The target is venom protein 59.1 from Lychas mucronatus.

Target sequence (its residues carry no prefix): EQECNCDKSCEPVKDCTFGTAMDKCGCCEVCAVGIGHFCGKFFNNAVCAEGLKCAKLGEGADGEALEICLRA

Starting antibody Fv (heavy chain H:, light chain L:, each numbered sequentially): VH: QVQLVQSGAEVKKPGASVKVSCKASGYKFKDHLINWVRQAPGQGLEWMGWIVPKFGETNYAQKVQGRVTMTADTSTSTAYMDLRSLRSDDTAVYYCARESVNDDDYGLDVWGQGTTVTVSS VL: DIVMTQTPLSLSVTPGQPASISCKSSQSLRHGNGFNFLYWYLQKPGQPPQLLIYKGSDRFSGVPDRFSGSGSGTDFTLKISRVEAEDVGIYYCMQSLGDQYTFGQGTKVEIK

Co-folded model of the target and the binder:
Amino acid sequence: EQECNCDKSCEPVKDCTFGTAMDKCGCCEVCAVGIGHFCGKFFNNAVCAEGLKCAKLGEGADGEALEICLRA
Amino acid sequence: QVQLVQSGAEVKKPGASVKVSCKASGYKFKDHLINWVRQAPGQGLEWMGWIVPKFGETNYAQKVQGRVTMTADTSTSTAYMDLRSLRSDDTAVYYCARESVNDDDYGLDVWGQGTTVTVSS
Amino acid sequence: DIVMTQTPLSLSVTPGQPASISCKSSQSLRHGNGFNFLYWYLQKPGQPPQLLIYKGSDRFSGVPDRFSGSGSGTDFTLKISRVEAEDVGIYYCMQSLGDQYTFGQGTKVEIK
């Protein structure tokens, strides 16, 4: 698990269908993901859009949680 | 072997309902989504919605919102699609398809054989 | 809804020659996590669709390497380097970025 590092410049975000959220480290603004999308640590710490929650559906080959955005 | 087997063809009159079943085998039914996709004769593919069997969560295509109900019975590994108030333009082959959420997002990686629904006056 | 536009809608190919199919989306399918939510399916005559390409460019298991996907954002291409008789059918692109999954119109590929 990598530590947070905010020394990198952020990619600009635009046309975010589901709005924006901050990445896990609070460094960069990213597009939020929508209903049915993968979220959480295994998917670059993707954050579900407002009104959704990141729910564990199953596990990958290495035992990591595979999570998707569902209605809160 | 991963497999989706659908119920047989249906002939219906306008205003009726149809319920198509999709029995899954060869994988953990609860761990994947089931999508429904239809194809009118000579036409392209049209997405109708998905269900998450583990939670019963659904997301329906806007065009059929209010007329469709998708359910899943995890004890029998069977998904159902119930389409009500049928119209002649609901005539189509209806497919169920698994949406994989293990390891990678493969999209719709396993499809049922299709169920023909004919709606005629 | 995200509109998916395929071109051409039909093509007739001499066996062994390349084919190329374009799919354009009305908005970017690339998410900030780096994934393109774009898929290619083939529907052979009388069969259900089958997955060929996911994430815009990744071949699904068992798909021959003559199939390749490319592109990003709004512009995607499926190429068949040498068309064989078994490649006949209708090719569809699909997006799953939006809350409404949508397909392109389909491209019918025939052998002449």

All structures and binding outcomes here are computed predictions, not laboratory measurements.

## Variant 1

Q: H:Lys54 rests against target Leu57, and the backbone of L:Leu97 hydrogen-bonds to target His37. Could you say whether swapping in H:K54I and L:L97S favours binding?

A: No, the pair is predicted to be unfavourable, so the starting design remains the parent sequence. The variant cannot be placed reliably on the target, leaving no contacts to explain the loss.

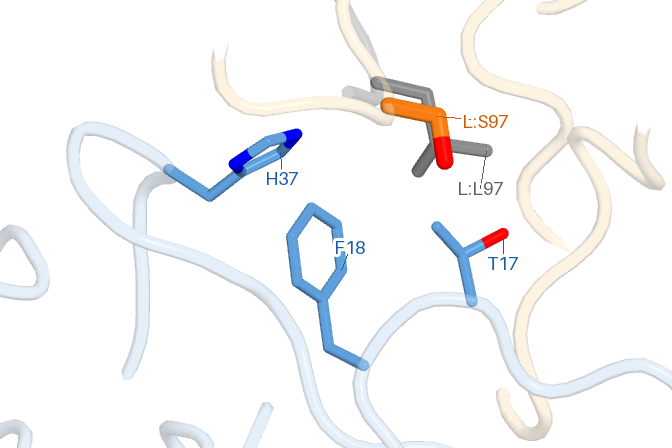
L:L97S beside target Thr17, Phe18 and His37, with the old side chain gray, the new one orange and target residues blue. The close-ups each come from a single predicted structure, whose polar contacts are dashed; the discussion ignores those that don't recur across predictions.

## Variant 2

Q: H:Trp50 lies against target Ile35 and Gly36, H:Asp105 meets Phe38, and L:Gln27 grazes Thr17. Do H:W50Y, H:D105M and L:Q27S leave the target bound more firmly than the parent sequence does?

A: No, less firmly in the prediction, and the swaps are dropped. The modelled complex is too uncertain to show why.

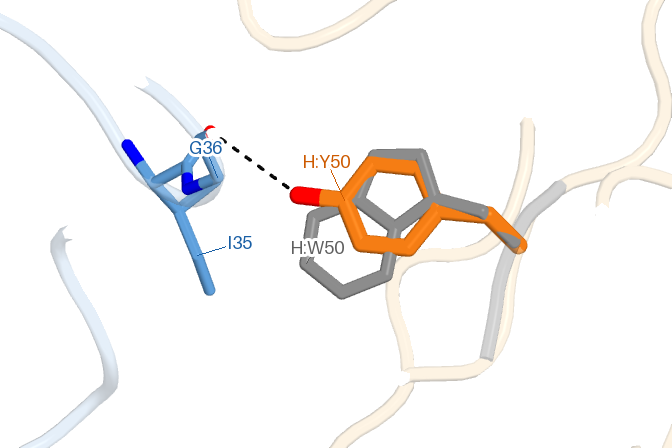
H:W50Y beside target Ile35 and Gly36.

## Variant 3

Q: H:Asp31, L:Gln27 and L:Gly98 only brush target Leu57, Thr17 and Phe18, respectively, while the L:Leu97 backbone bonds to His37. What would you expect from H:D31F, L:Q27L, L:L97H and L:G98W?

A: Expect roughly unchanged binding; the parent sequence stays. H:Phe31 meets Leu57 and Gly58, L:Leu27 reaches Asp15, L:His97 keeps the bond, and L:Trp98 covers Cys16 through Phe18. These gains may be offset as H:Asp103 nears the like-charged Glu64 and L:His31 loses its hydrogen bond to Ala32.

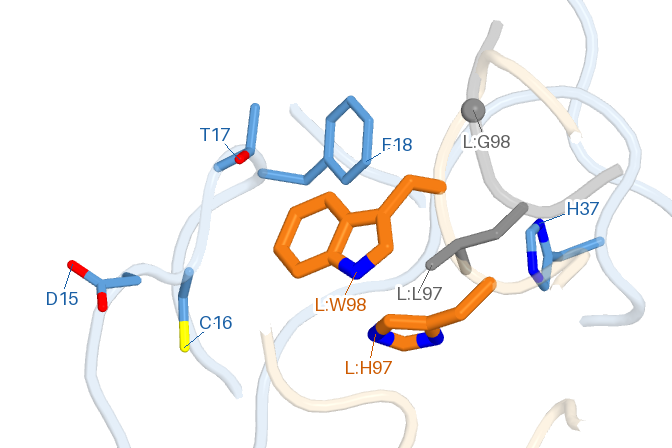
L:G98W and L:L97H with target Cys16, Thr17, Phe18 and His37.

## Variant 4

Q: In the third heavy-chain loop, neither H:Asp104 nor H:Tyr106 makes lasting contact with the target. Are H:D104L and H:Y106R favourable or unfavourable for binding?

A: Favourable, by a large predicted margin, and this becomes the parent sequence. H:Leu104 settles against target Phe38 and Phe43, while H:Arg106 lies along Phe38 and hydrogen-bonds to the Gly36 backbone. Leucine probably suits these rings better than charged aspartate, and arginine combines reach with hydrogen-bond donors, though their contributions cannot be separated here.

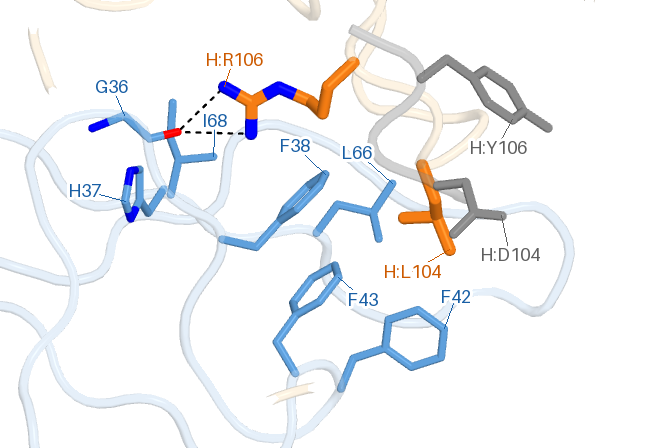
H:D104L and H:Y106R with target residues including Gly36, Phe38 and Phe43.

## Variant 5

Q: H:Phe55 contacts target Ala55, Lys56 and Leu70, H:Val101 contacts Phe38 and Leu57, and H:Arg106 engages Gly36 and Phe38. Does the H:F55Y, H:V101L, H:R106I variant bind more tightly than the parent sequence?

A: No, it is predicted to bind far less tightly and is discarded. H:Tyr55 adds a bond to the Lys56 backbone and H:Leu101 keeps valine's partners, but H:Ile106 loses touch with the target. Losing arginine's reach and hydrogen bond is the likeliest cause.

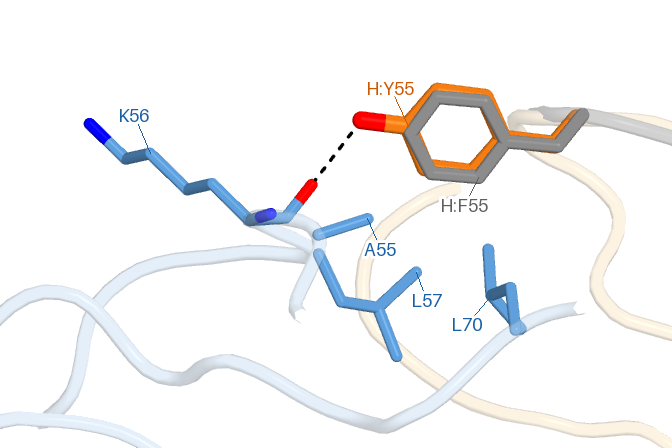
H:F55Y with target Ala55, Lys56, Leu57 and Leu70.

## Variant 6

Q: H:Lys54 touches target Leu57 and bonds to its backbone, H:Arg106 holds Gly36 and Phe38, and the L:Leu97 backbone bonds to His37. Could you say whether H:K54I, H:R106H and L:L97R make a favourable change?

A: No, they are computed to be very unfavourable and are not kept. No dependable structure emerges to explain this, although both H:K54I and removal of H:Arg106 also feature in earlier losses.

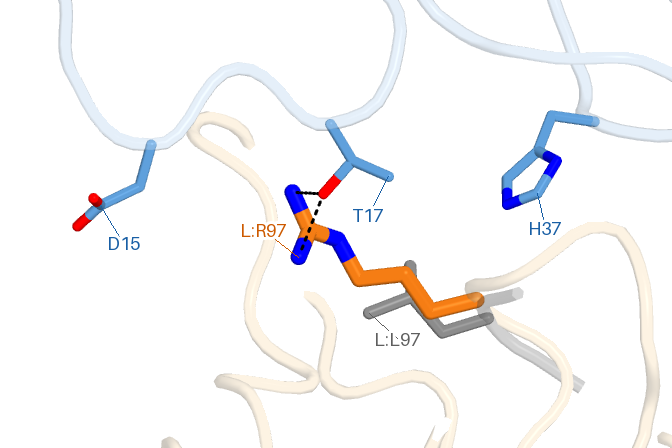
L:L97R near target Asp15, Thr17 and His37.

## Variant 7

Q: H:Lys30 skims target Leu57, and H:Asn102 skims Glu59, Gly60 and Leu66. Do H:K30M and H:N102K leave the target held more firmly?

A: No, about as firmly in the model, so the parent sequence stands. H:Met30 still only skims Leu57, and H:Lys102 brushes Phe38 and Phe43. H:Leu104 loses those rings while H:Asp105 picks up Phe38, which suggests that contacts are merely traded.

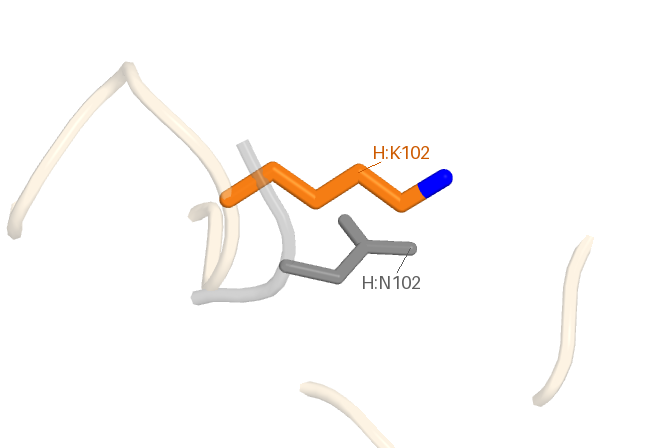
H:N102K, with the old binder laid onto the new pose and no target residue close enough to draw.

## Variant 8

Q: H:Phe55 sits against target Ala55, Lys56 and Leu70, and H:Val101 against Phe38 and Leu57. What would you expect from H:F55Y with H:V101F?

A: Expect about the same binding, and neither swap is carried forward. H:Tyr55 adds a bond to the Lys56 backbone, and H:Phe101 extends to Leu66, Glu67 and Ile68. However, H:Lys54 loses its bond to Leu57, which may cancel the benefit.

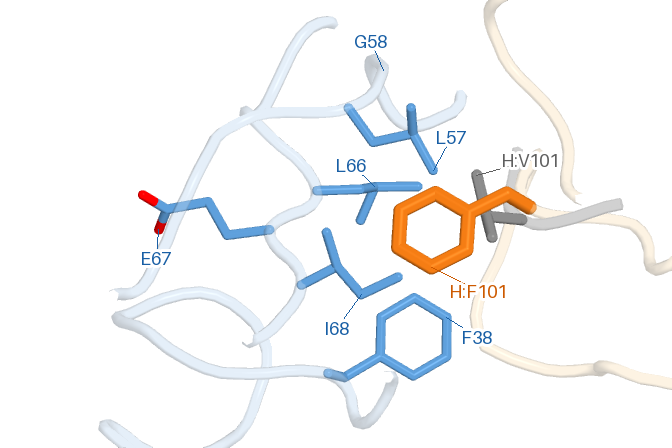
H:V101F with target Phe38, Leu57, Leu66, Glu67 and Ile68.

## Variant 9

Q: H:Asp31 grazes target Leu57, H:Phe55 covers Ala55, Lys56 and Leu70, and the L:Leu97 backbone bonds to His37. Are H:D31K, H:F55R and L:L97M favourable or unfavourable?

A: Unfavourable, with a large predicted loss; the parent sequence stays. H:Lys31 still grazes Leu57 and L:Met97 adds contact with His37, but H:Arg55 retains only Leu70, and neighbouring H:Lys54 lets go of Leu57. A flexible, charged side chain probably covers this strand poorly compared with a ring.

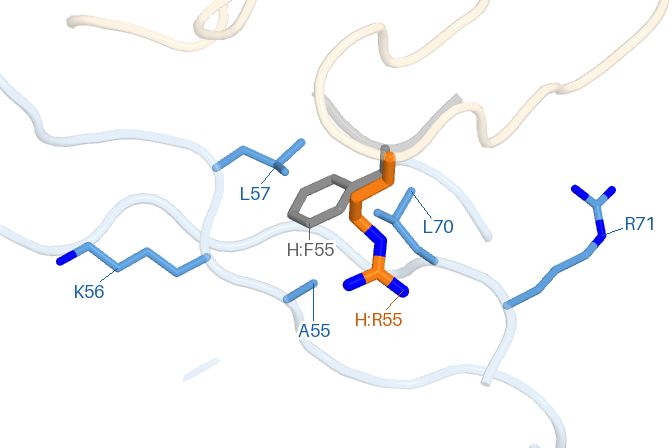
H:F55R with target Ala55, Lys56, Leu57, Leu70 and Arg71.

## Variant 10

Q: H:Asn59 lightly touches target Ile35 and Arg71, H:Leu104 meets Phe38 and Phe43, and L:Phe35 has no consistent partner. Does the H:N59A, H:L104Y, L:F35V variant bind more tightly?

A: No, less tightly by prediction, so it is set aside. H:Ala59 and L:Val35 make no lasting contact, while H:Tyr104 adds Phe42, Leu66 and a hydrogen bond to Glu64. Its bulk may shift the interface, since H:Val101 loses Phe38 and H:Glu57 loses its bond to the Arg71 backbone.

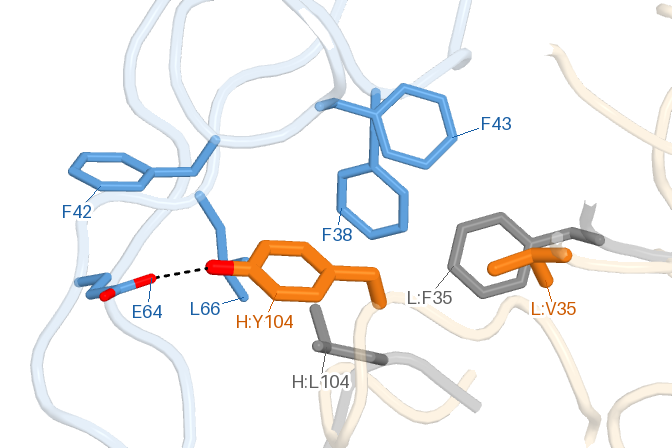
H:L104Y and L:F35V with target Phe38, Phe42, Phe43, Glu64 and Leu66.

## Variant 11

Q: H:His32 and L:Phe37 lack stable target contacts, and L:Leu97 offers only its backbone bond to His37. Could you say whether H:H32N, L:F37Y and L:L97F favour binding?

A: Yes, they are predicted to be favourable, and all three enter the parent sequence. L:Tyr37 leans on target His37 and bonds to the Phe38 backbone, while L:Phe97 keeps its bond and covers Thr17 and Phe18. H:Asn32 stays out of contact, so the new hydroxyl and ring on the light chain are the likelier contributors.

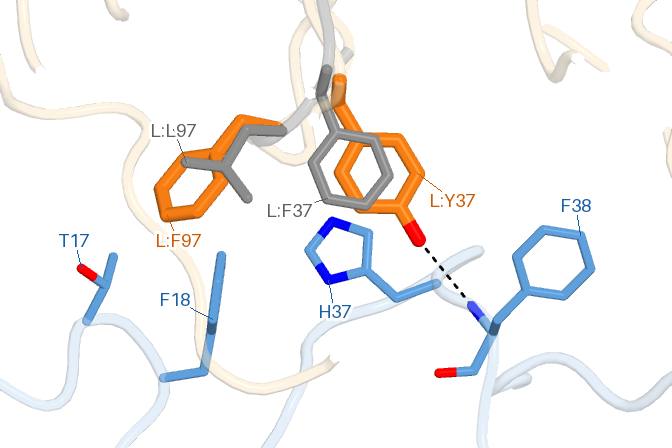
L:L97F and L:F37Y with target Thr17, Phe18, His37 and Phe38.

## Variant 12

Q: H:Gly56 has no regular partner, and L:His31 rests on target Val33. Do H:G56D and L:H31L leave the target bound more firmly?

A: No, modelled binding is about as firm, and the parent sequence is unchanged. H:Asp56 finds no partner either, while L:Leu31 spans Phe18, Val33 and His37. That wider nonpolar contact may be worth little, or be offset by H:Lys54 losing its bond to Leu57.

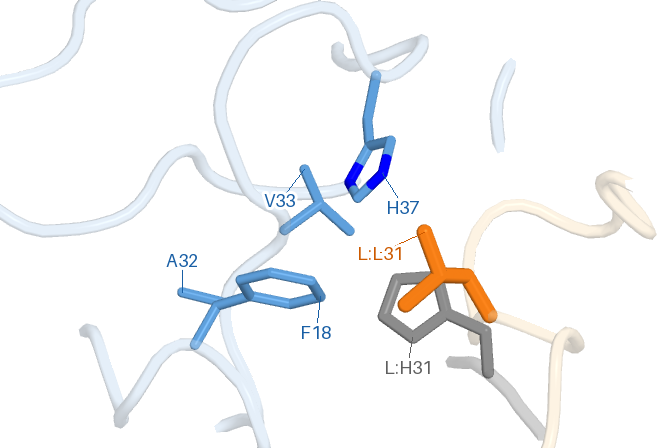
L:H31L with target Phe18, Ala32, Val33 and His37.

## Variant 13

Q: H:Leu33 just reaches target Leu57 and Ile68, H:Phe55 contacts Leu57 and Leu70, H:Asn102 bonds to the Glu59 backbone, and L:His31 meets Val33. What would you expect from H:L33F, H:F55Y, H:N102V and L:H31L?

A: Expect slightly stronger binding, probably; this becomes the parent sequence. H:Phe33 fits against Gly36, Leu57 and Ile68, H:Tyr55 bonds to the Lys56 backbone, H:Val102 trades the Glu59 bond for contact with Leu66, and L:Leu31 adds Phe18 and His37. Since H:F55Y and L:H31L each appear in neutral variants, better nonpolar filling at H:33 and H:102 may make the difference.

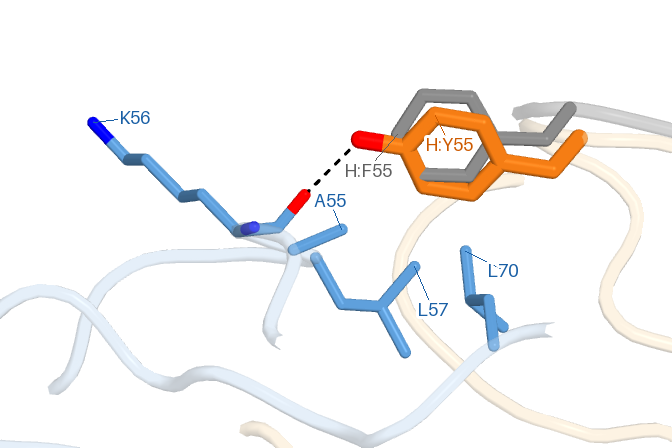
H:F55Y beside target Ala55, Lys56, Leu57 and Leu70.

## Variant 14

Q: H:Val52 touches target Leu57, H:Tyr55 engages Lys56, Leu57 and Leu70, H:Val102 meets Leu66, and L:Phe35 now meets Phe38. Are H:V52N, H:Y55V, H:V102Y and L:F35M favourable or unfavourable?

A: Strongly unfavourable in the prediction, and none is kept. The variant has no trustworthy placement, so the cause is unresolved, though every swap alters an existing nonpolar contact.

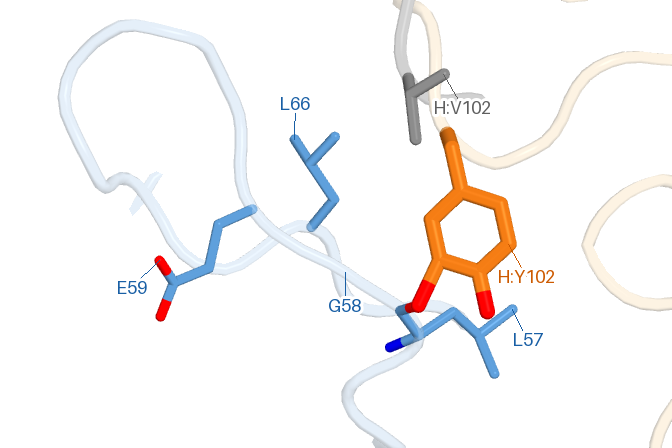
H:V102Y near target Leu57, Gly58, Glu59 and Leu66.

## Variant 15

Q: H:Val52 contacts target Leu57. More faintly, H:Asn59 touches Ile35 and Arg71, L:Gly34 touches Asn44, and L:Ser96 touches His37. Does the H:V52M, H:N59Y, L:G34H, L:S96Y variant bind more tightly?

A: No, computed binding is far weaker, so the parent sequence stays. H:Met52 keeps Leu57, H:Tyr59 presses against Ile35 and Arg71, L:His34 has no partner, and L:Tyr96 only grazes His37. H:Phe33 loses Gly36 and Leu57, hinting that the larger side chains disturb the fit.

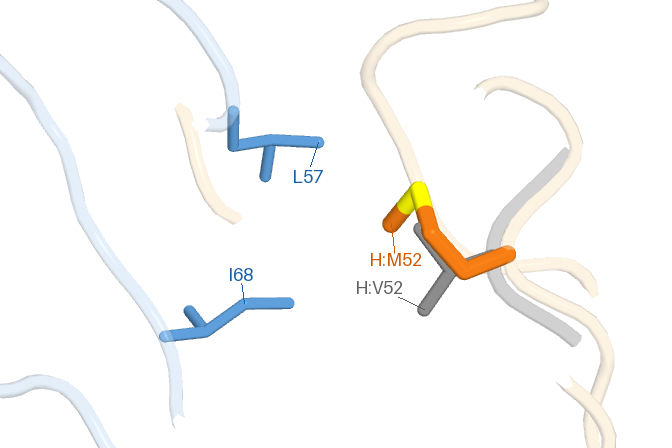
H:V52M with target Leu57 and Ile68.

## Variant 16

Q: H:Phe33 sits among target Gly36, Leu57 and Ile68, and H:Leu104 against Phe38 and Leu66. Could you say whether H:F33H with H:L104S is a favourable change?

A: No, it is predicted to be very unfavourable and is dropped. H:His33 retains only Ile68, H:Ser104 scarcely reaches Phe38, and both H:Val52 and H:Tyr55 lose Leu57. Smaller, more polar side chains probably leave this hydrophobic surface poorly covered.

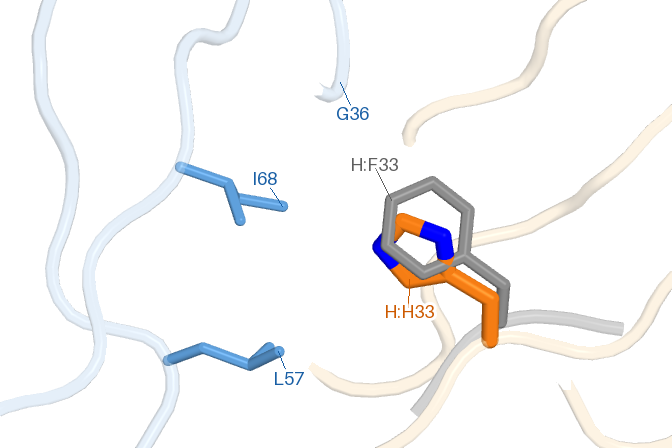
H:F33H with target Gly36, Leu57 and Ile68.

## Variant 17

Q: H:Asp31 meets target Gly58, H:Tyr55 holds Lys56, Leu57 and Leu70, and L:Asn33 touches Val33 and bonds to the Phe38 backbone. Do H:D31I, H:Y55T and L:N33Y leave the target bound more firmly?

A: No, less firmly in the model; the parent sequence stands. H:Ile31 adds Leu57 and L:Tyr33 adds packing with Phe38 and Ala46. But H:Thr55 loses the Lys56 bond and hardly reaches either leucine, while H:Phe33 and H:Val101 slip off Leu57. Removing the H:55 ring plausibly outweighs the gains.

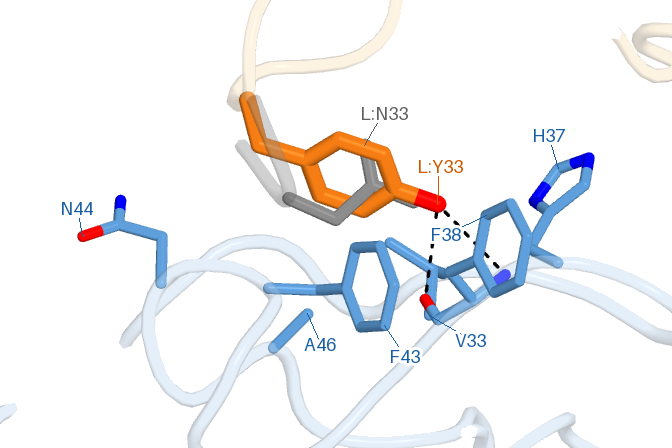
L:N33Y with target residues including Val33, Phe38 and Ala46.

## Variant 18

Q: L:Leu31 contacts target Phe18, Val33 and His37, the L:Gly32 backbone bonds to Asn44, and L:Gly34 brushes Asn44. What would you expect from L:L31D, L:G32L and L:G34R?

A: Expect roughly unchanged binding, and the swaps are not adopted. L:Asp31 and L:Arg34 lack lasting contacts, and L:Leu32 only skims Cys31 and Val33. This stretch may contribute little, or new contacts elsewhere, such as H:Leu104 with Phe43, may compensate.

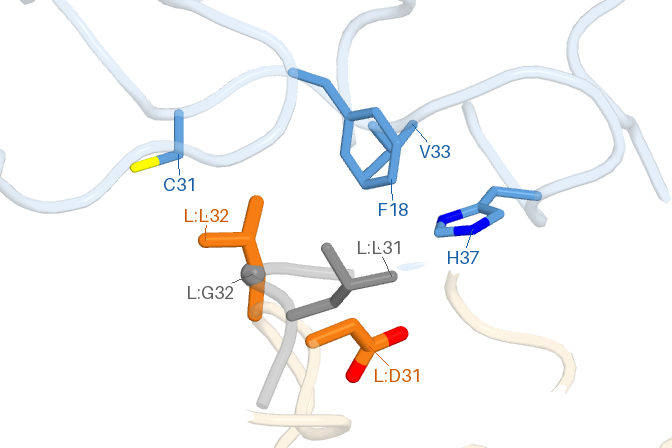
L:L31D and L:G32L with target Phe18, Cys31, Val33 and His37.

## Variant 19

Q: H:Asp31 meets target Gly58, and H:Phe33 meets Gly36, Leu57 and Ile68, while L:Gly34 grazes Asn44 and L:Asp99 grazes Ile35. Are H:D31V, H:F33M, L:G34I and L:D99W favourable or unfavourable?

A: Unfavourable by prediction, so the parent sequence is retained. H:Val31 reaches Leu57, L:Ile34 rests on Asn44, and L:Trp99 covers Phe18 and Ile35, but H:Met33 keeps only a faint touch on Ile68. The added contacts probably cannot replace the ring at H:33.

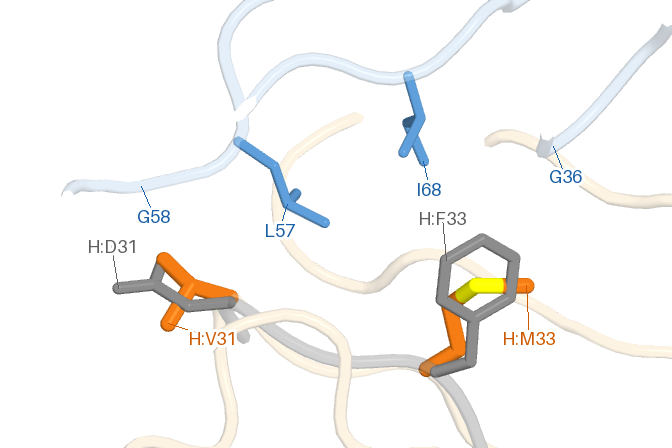
H:F33M and H:D31V with target Gly36, Leu57, Gly58 and Ile68.

## What the target wants

The best design is variant 13, predicted to bind far better than the start, with a confidently modelled interface. It carries H:H32N, H:L33F, H:F55Y, H:N102V, H:D104L, H:Y106R, L:H31L, L:F37Y and L:L97F.

Its sequence: VH: QVQLVQSGAEVKKPGASVKVSCKASGYKFKDNFINWVRQAPGQGLEWMGWIVPKYGETNYAQKVQGRVTMTADTSTSTAYMDLRSLRSDDTAVYYCARESVVDLDRGLDVWGQGTTVTVSS VL: DIVMTQTPLSLSVTPGQPASISCKSSQSLRLGNGFNYLYWYLQKPGQPPQLLIYKGSDRFSGVPDRFSGSGSGTDFTLKISRVEAEDVGIYYCMQSFGDQYTFGQGTKVEIK

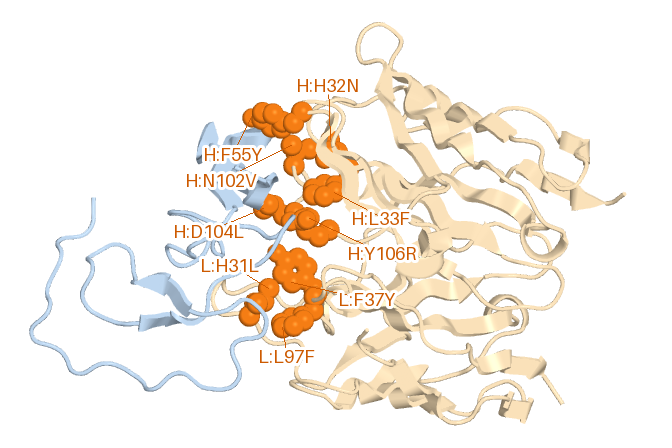
The whole final complex, with the target pale blue, the binder pale orange and side chains that differ from the start as orange spheres.

Because swaps always come in groups, preferences at single positions are inferences. Above all, the predictions favour covering target Phe38 while hydrogen-bonding to the nearby backbone: leucine at H:104, arginine at H:106 reaching Gly36, and tyrosine at L:37 bonding to Phe38. Phenylalanine at L:97 extends this patch to Thr17 and Phe18.

On the target strands bearing Leu57, Leu66, Ile68 and Leu70, the predictions favour phenylalanine at H:33, phenylalanine or tyrosine at H:55, and compact valines at H:52 and H:102. Valine suffices at H:101. The best design also retains H:Trp50 against Ile35, H:Lys54 bonded to the Leu57 backbone, and the salt bridge from H:Glu57 to Arg71, which no swap tests directly.

The predictions argue against replacing H:Arg106, removing the rings at H:33 or H:55, and putting small polar residues against these hydrophobic patches. L:31 appears more forgiving. Extra bulk at the edges brings no predicted gain when the binder loosens its contacts with target Phe38 or Leu57.